# Side-chain substitutions in a nanobody modelled against a bacterial N-acetylmuramoyl-L-alanine amidase

Target amidase: MSPHYTVKFYKGDYKARQLAANADKALGYFEQHFNAVDDPGPKYCHAKVATNASKTSIAMAEWYAKRVAAEFGIPLGFDNGVDKGGRGNGNLIHTAMPAILLEPLFVSNPAGAALARSPDGQKRLAKCLADTVRNFYPNGGKIAFSVGHKYKTSSPNDRGALAYGGGTEAEYAEIVLEIAKQLLETGEVKPCGQ

Starting nanobody (VHH): QVQLVESGGGLVQAGGSLRLSCAASGSSVSTSDIGWYRQAPGKERELVAAIESDGETFYADSVKGRFTISRDNAKNTVYLQMNSLKPEDTAVYYCNFEPGGSGGSPGYGYQYWGKGTPVTVSS

Numbering is sequential along each chain and follows no antibody scheme. In the starting model, binder CDR3 lay against target loop residues N35 to D38, R87, S108, N157, A161 and L162. Binder CDR2 met target G88 to G90, I93 and H94, and framework L47 rested on target G86.

All structures and effects came from computational prediction, and none was confirmed by experiment. Each step altered the parent sequence, meaning the best design up to that point. Substituted positions always belong to the binder.

Step 1. E was changed to R at CDR3 position 98, where the glutamate had lain against target R87 in a salt bridge. The variant behaved in prediction as a severely compromised binder. No reliable pose emerged, possibly because two positive charges now faced each other.

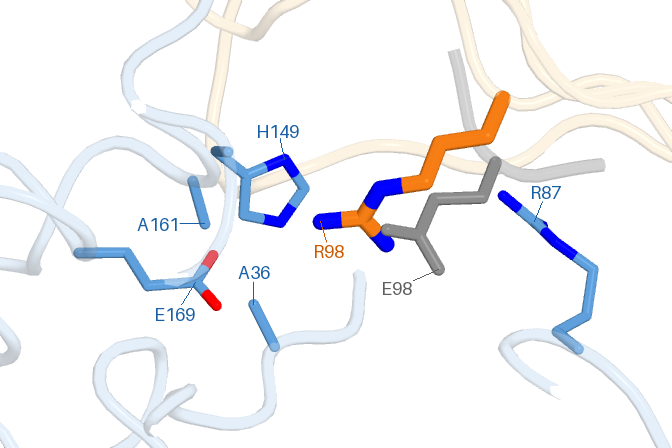
E98R near target R87 and A161, with the old side chain gray, the new one orange and target residues blue. Only one of the repeated predictions is pictured each time, with dashes for its possible hydrogen bonds; the text follows the consensus of the predictions, so the two can differ.

Step 2. Q was changed to A at CDR3 position 111, which had hydrogen-bonded to target N35 and, backbone to backbone, to A36. As a result, much predicted affinity was lost, and the placement became uncertain. Alanine can still pair through its backbone, so the missing side-chain amide was the likelier cause.

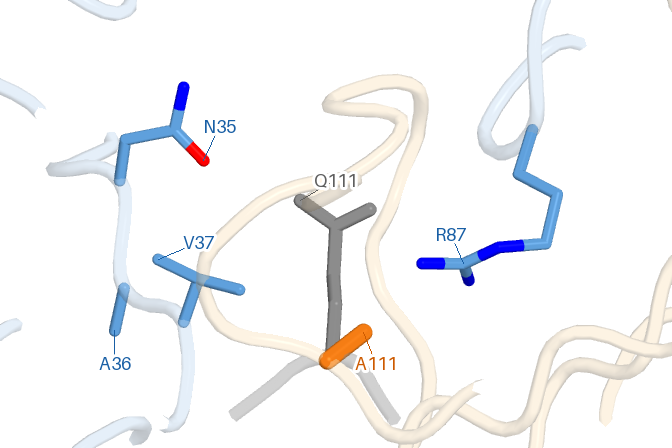
Q111A superposed on the parent pose, with target N35, A36 and V37.

Step 3. Three CDR3 substitutions were combined: G to L at position 101, G to A at 104 and Y to F at 108. The old residues had only grazed the target, within S155 to L162. Under these changes, the modelled interface became weaker and lacked a dependable pose. Replacing glycines may have restricted the loop, but no substitution was isolated.

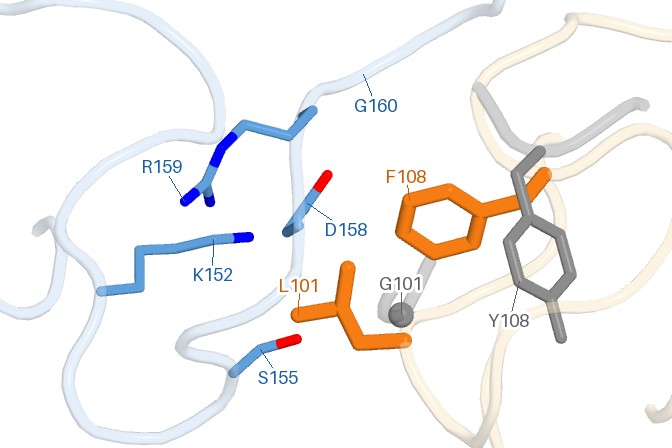
Y108F and G101L with target S155, D158 and G160.

Step 4. Y was changed to F at CDR3 position 110. The tyrosine had contacted target A36, V37, S108 and A161 and hydrogen-bonded to the L162 backbone. The variant was predicted to be a compromised binder, with no settled placement. Only the hydroxyl had been removed, suggesting that its hydrogen bond helped hold the ring.

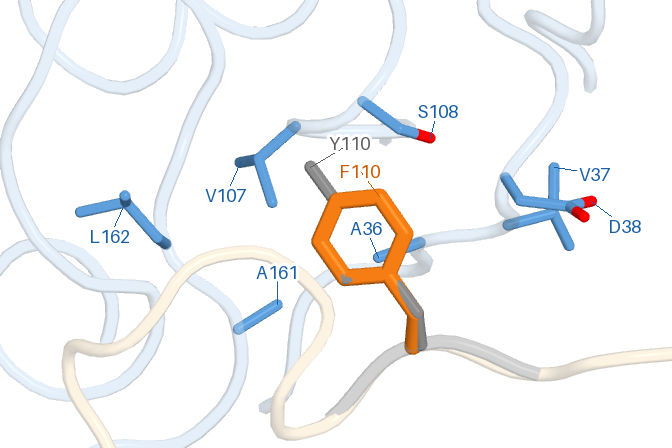
Y110F with target A36, V37, S108, A161 and L162.

Step 5. G was changed to R at CDR3 position 109, which had brushed target A36, G160 and A161. Predicted affinity fell sharply as a result, and the complex was poorly defined. Such light contacts did not explain the loss, although arginine may have been too bulky here.

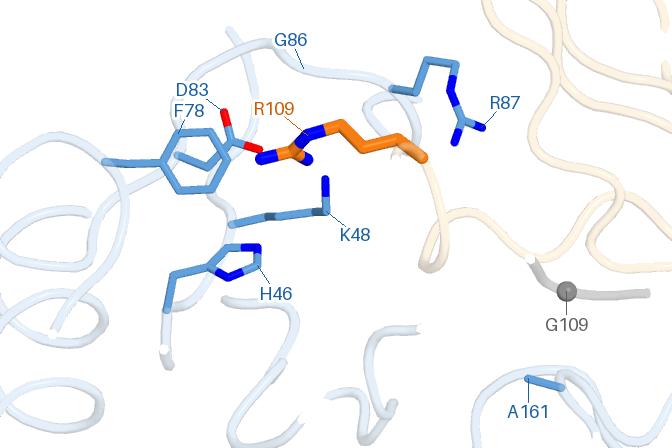
G109R overlaid on the parent pose, with target D83, R87 and A161.

Step 6. D was changed to Y at CDR1 position 33, with S to R at 105 and Y to L at 110 in CDR3. D33 had skimmed target R87, S105 had skimmed L162, and Y110 held the contacts given in step 4. Under these substitutions, the computed interface weakened, leaving no trustworthy pose. Losing the tyrosine at 110 could have sufficed, though the others may have contributed.

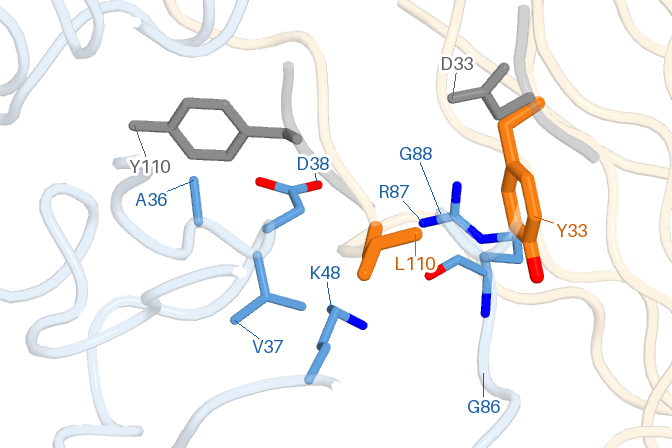
Y110L and D33Y laid onto the parent pose, with target A36, V37 and R87.

Step 7. E was changed to D at position 56 and F to E at 58, both in CDR2, with G to I at 101. E56 had hydrogen-bonded to target H94, F58 had rested on N89, G90 and I93, and G101 had grazed S155, N157 and D158. The variant was modelled as a poorer binder and could not be placed reliably. Exchanging a packed ring for a charge was one plausible cause.

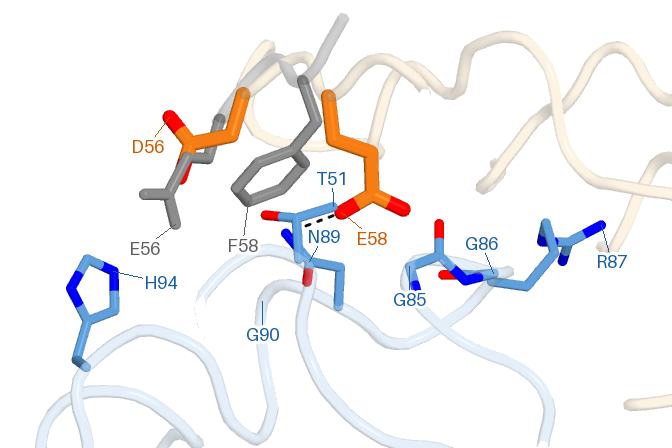
F58E and E56D with target N89, G90 and H94.

Step 8. S was changed to E at position 105, which had made slight contact with target L162. Predicted affinity was essentially neither gained nor lost, and the parent sequence was retained. The glutamate likewise only skimmed L162, suggesting an exposed position. Elsewhere, binder L47 gained contact with target G85, and binder G103 lost its backbone hydrogen bond to target N157.

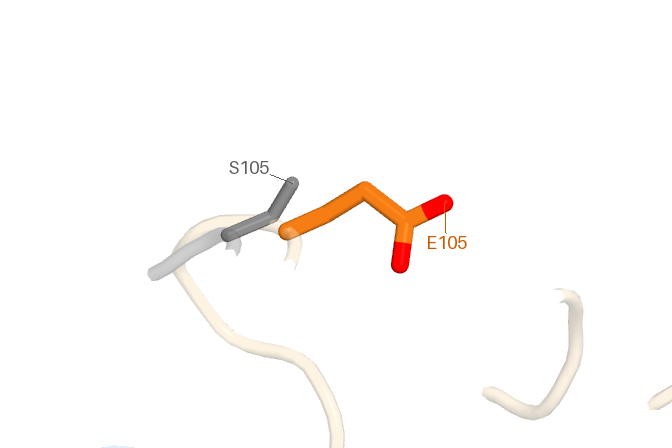
S105E, with no target residue near enough to be drawn.

Step 9. E was changed to R at CDR2 position 52, F to R at 58 and Y to K at 110. E52 had hydrogen-bonded to the backbone of target G88 to G90, F58 had packed nearby, and Y110 had lain against A36, V37, S108 and A161. Under these changes, the predicted interface became much weaker, with no credible pose. Lost aromatic packing and added positive charge were both possible reasons.

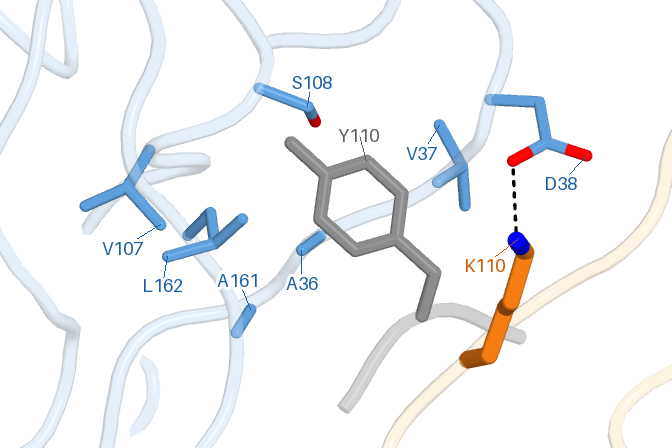
Y110K with target A36, V37, S108 and L162.

Step 10. E was changed to Y at position 56, E to Q at 98 and S to H at 102. These residues had, respectively, hydrogen-bonded to target H94, formed a salt bridge with R87 and brushed N157. The variant behaved computationally as a compromised binder of uncertain placement. Removing the charge at 98 may have mattered, but was not tested alone.

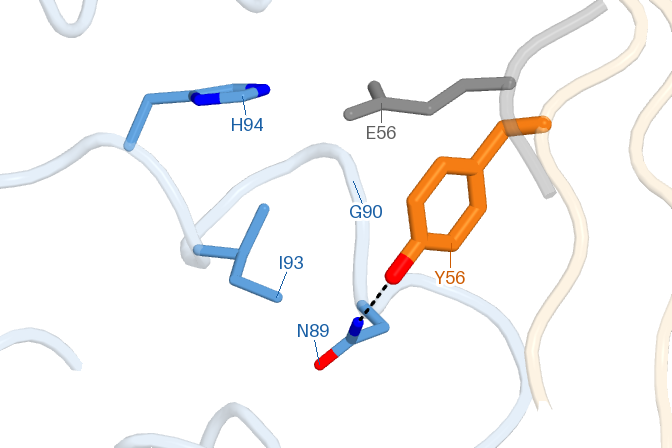
E56Y with target N89, I93 and H94.

Step 11. E was changed to Q at position 56, with N to I at 96 and Y to N at 108 in CDR3. E56 had hydrogen-bonded to target H94, N96 had contacted and hydrogen-bonded to R87, and Y108 had grazed G160 to L162. As a result, predicted affinity was gained, and this variant became the parent sequence. Q56 and I96 made no persistent target contact, and N108 only brushed G160 and A161. The pose shifted: binder framework Y37 gained a hydrogen bond to target D83, binder F58 left target G90 and reached T51, and binder E52 lost its bonds to target G88 and N89. The benefit may have come from this repositioning, and could not be assigned to one substitution.

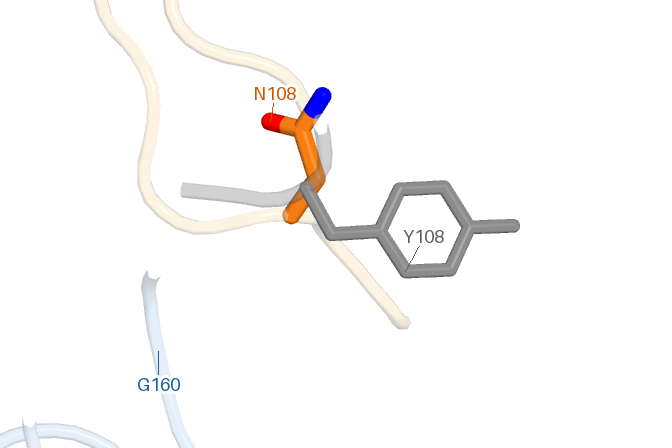
Y108N with target G160.

Step 12. Q was changed to Y at position 56, G to D at 104 and Q to P at 111. Q56 had lacked a lasting contact, while the backbones of G104 and Q111 had hydrogen-bonded to target S154 and A36, respectively. Under these substitutions, the modelled interface became far weaker and its geometry unresolved. Proline lacks a backbone NH and may have disrupted the pairing with A36.

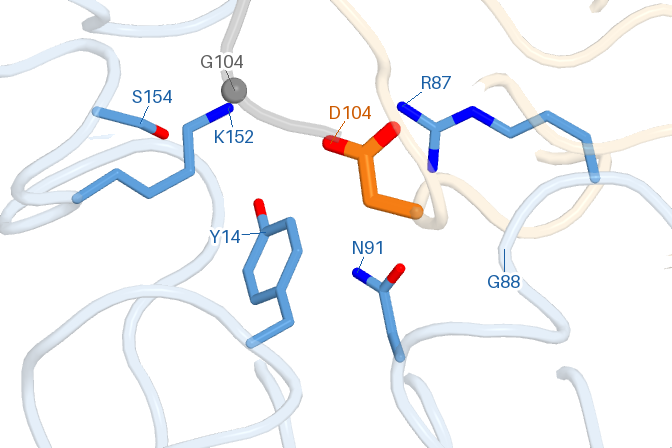
G104D superposed on the parent pose, with target K152 and S154.

Step 13. G was changed to S at position 103, G to L at 104 and Y to D at 112, all in CDR3. G103 had grazed target K152, the G104 backbone had bonded to S154, and Y112 had rested on D38. The variant was predicted to be a much poorer binder, without a reliable pose. Repulsion from target D38 or a stiffer loop could have been responsible.

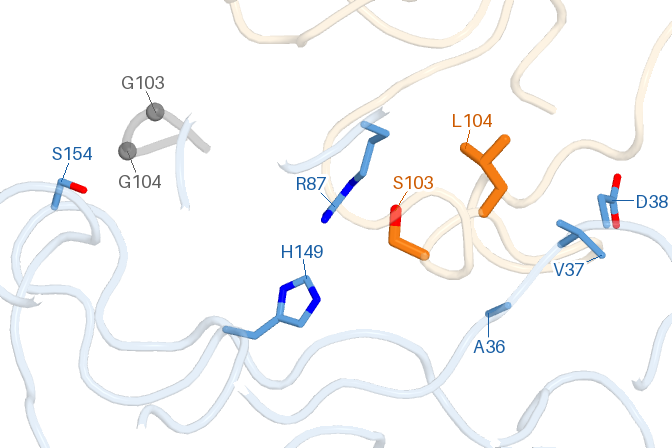
G104L and G103S overlaid on the parent pose, with target R87, H149 and S154.

Step 14. Y was changed to I at position 112, removing the ring that had lain on target D38. The result was a large loss of expected affinity and an ill-defined complex. A branched aliphatic side chain apparently could not replace the flat ring.

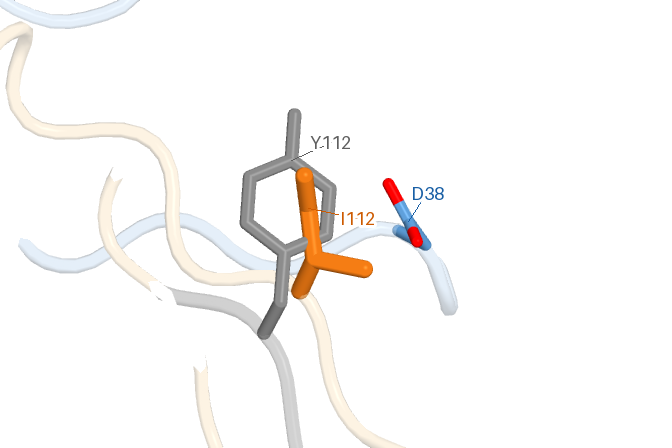
Y112I with target D38.

Step 15. Y was changed to S at position 110, which still contacted target A36, V37, S108 and A161 and bonded to the L162 backbone. Under this substitution, the computed interface weakened greatly, and no pose was convincing. Serine kept a hydroxyl but probably lacked the reach and packing surface.

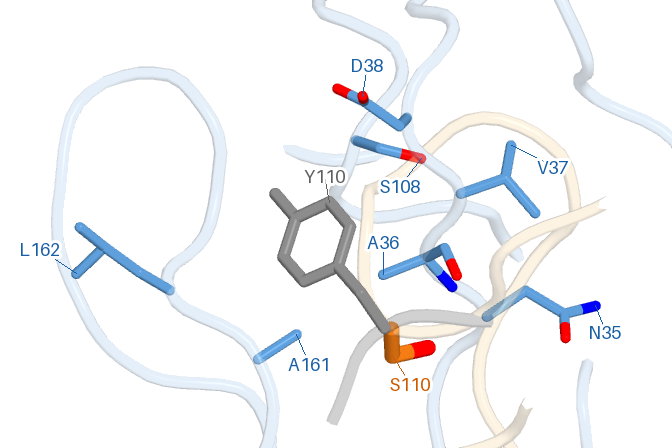
Y110S laid onto the parent pose, with target A36, S108, A161 and L162.

Step 16. Y was changed to Q at position 110, with the same parent contacts. The variant was modelled as a badly compromised binder with no dependable placement. Glutamine is longer than serine and can hydrogen-bond, so the results at this position suggested that both ring and hydroxyl mattered.

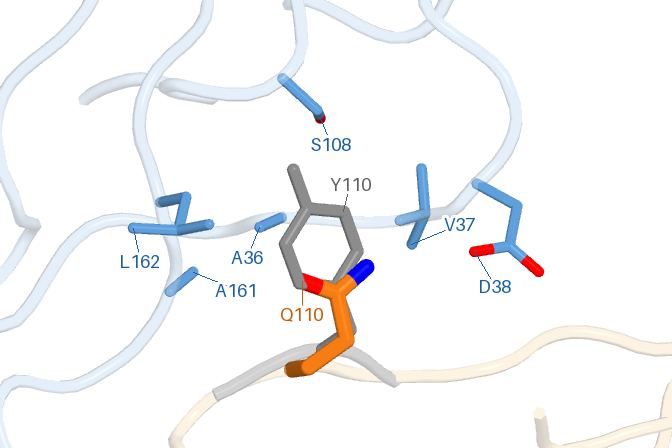
Y110Q with target V37, S108, A161 and L162.

Step 17. A was changed to Y at CDR2 position 50, which had made no persistent target contact. As a result, predicted affinity rose greatly, and the substitution was carried into the parent sequence. Y50 lay against target G86 and R87. Binder D33 gained a salt bridge to R87, and the backbones of binder E98 and P99 hydrogen-bonded to it, while binder F58 lost target T51. The ring probably filled space left by alanine and steadied the arginine among these partners.

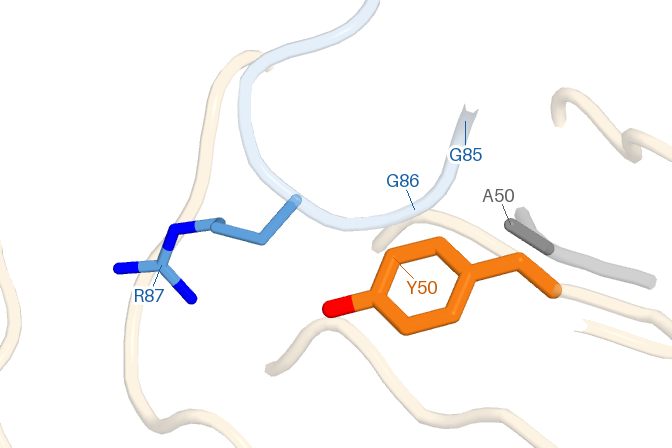
A50Y with target G85, G86 and R87.

Step 18. Y was changed to M at position 50, G to M at 101 and Q to R at 111. Y50 had covered target G86 and R87, G101 had brushed R87, and Q111 had bonded to N35 and A36 while contacting V37. Under these changes, the predicted interface became much weaker, with no secure pose. Losing either Y50 or Q111 could have accounted for this.

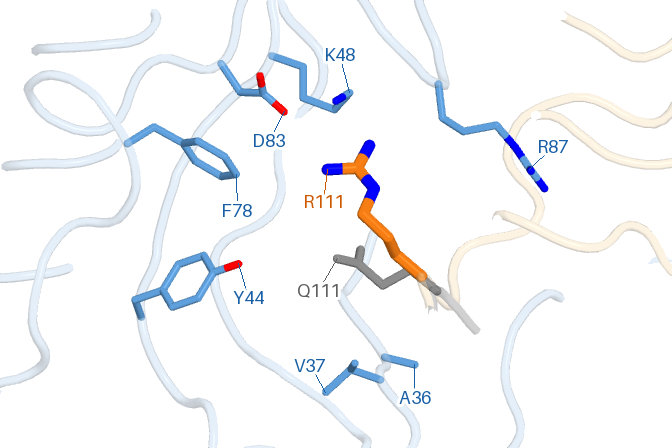
Q111R superposed on the parent pose, with target A36, V37 and R87.

The best design came from step 17 and carried A50Y, E56Q, N96I and Y108N. It had a confidently modelled interface and was predicted to bind far better than the starting nanobody.

Final nanobody: QVQLVESGGGLVQAGGSLRLSCAASGSSVSTSDIGWYRQAPGKERELVAYIESDGQTFYADSVKGRFTISRDNAKNTVYLQMNSLKPEDTAVYYCIFEPGGSGGSPGNGYQYWGKGTPVTVSS

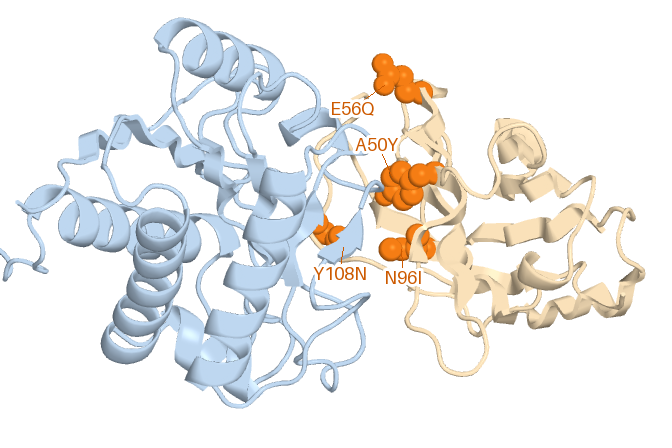
The final complex, with the target pale blue, the binder pale orange and side chains that differ from the start as orange spheres.

The predictions favored a binder that surrounded target R87, with an aromatic ring at position 50, an acidic partner at 33 and backbone hydrogen bonds from E98 and P99. They also favored keeping the CDR3 segment that met target N35 to D38: tyrosine at 110 for packing and for bonding to target L162, glutamine at 111 for polar and backbone pairing, and tyrosine at 112 over target D38. Binder framework Y37, E44, R45 and L47 added contacts across target F78, D79, D83, G85 and G86, although these positions were never varied.

Binder position 105 tolerated glutamate, and the starting contacts of E56 and N96 were dispensable in the shifted pose. The predictions argued against arginine at 98 or 109 and against replacing any residue from 110 to 112. Substitutions at glycines 101, 103 and 104 also appeared only in variants predicted to be weaker, but always alongside other changes.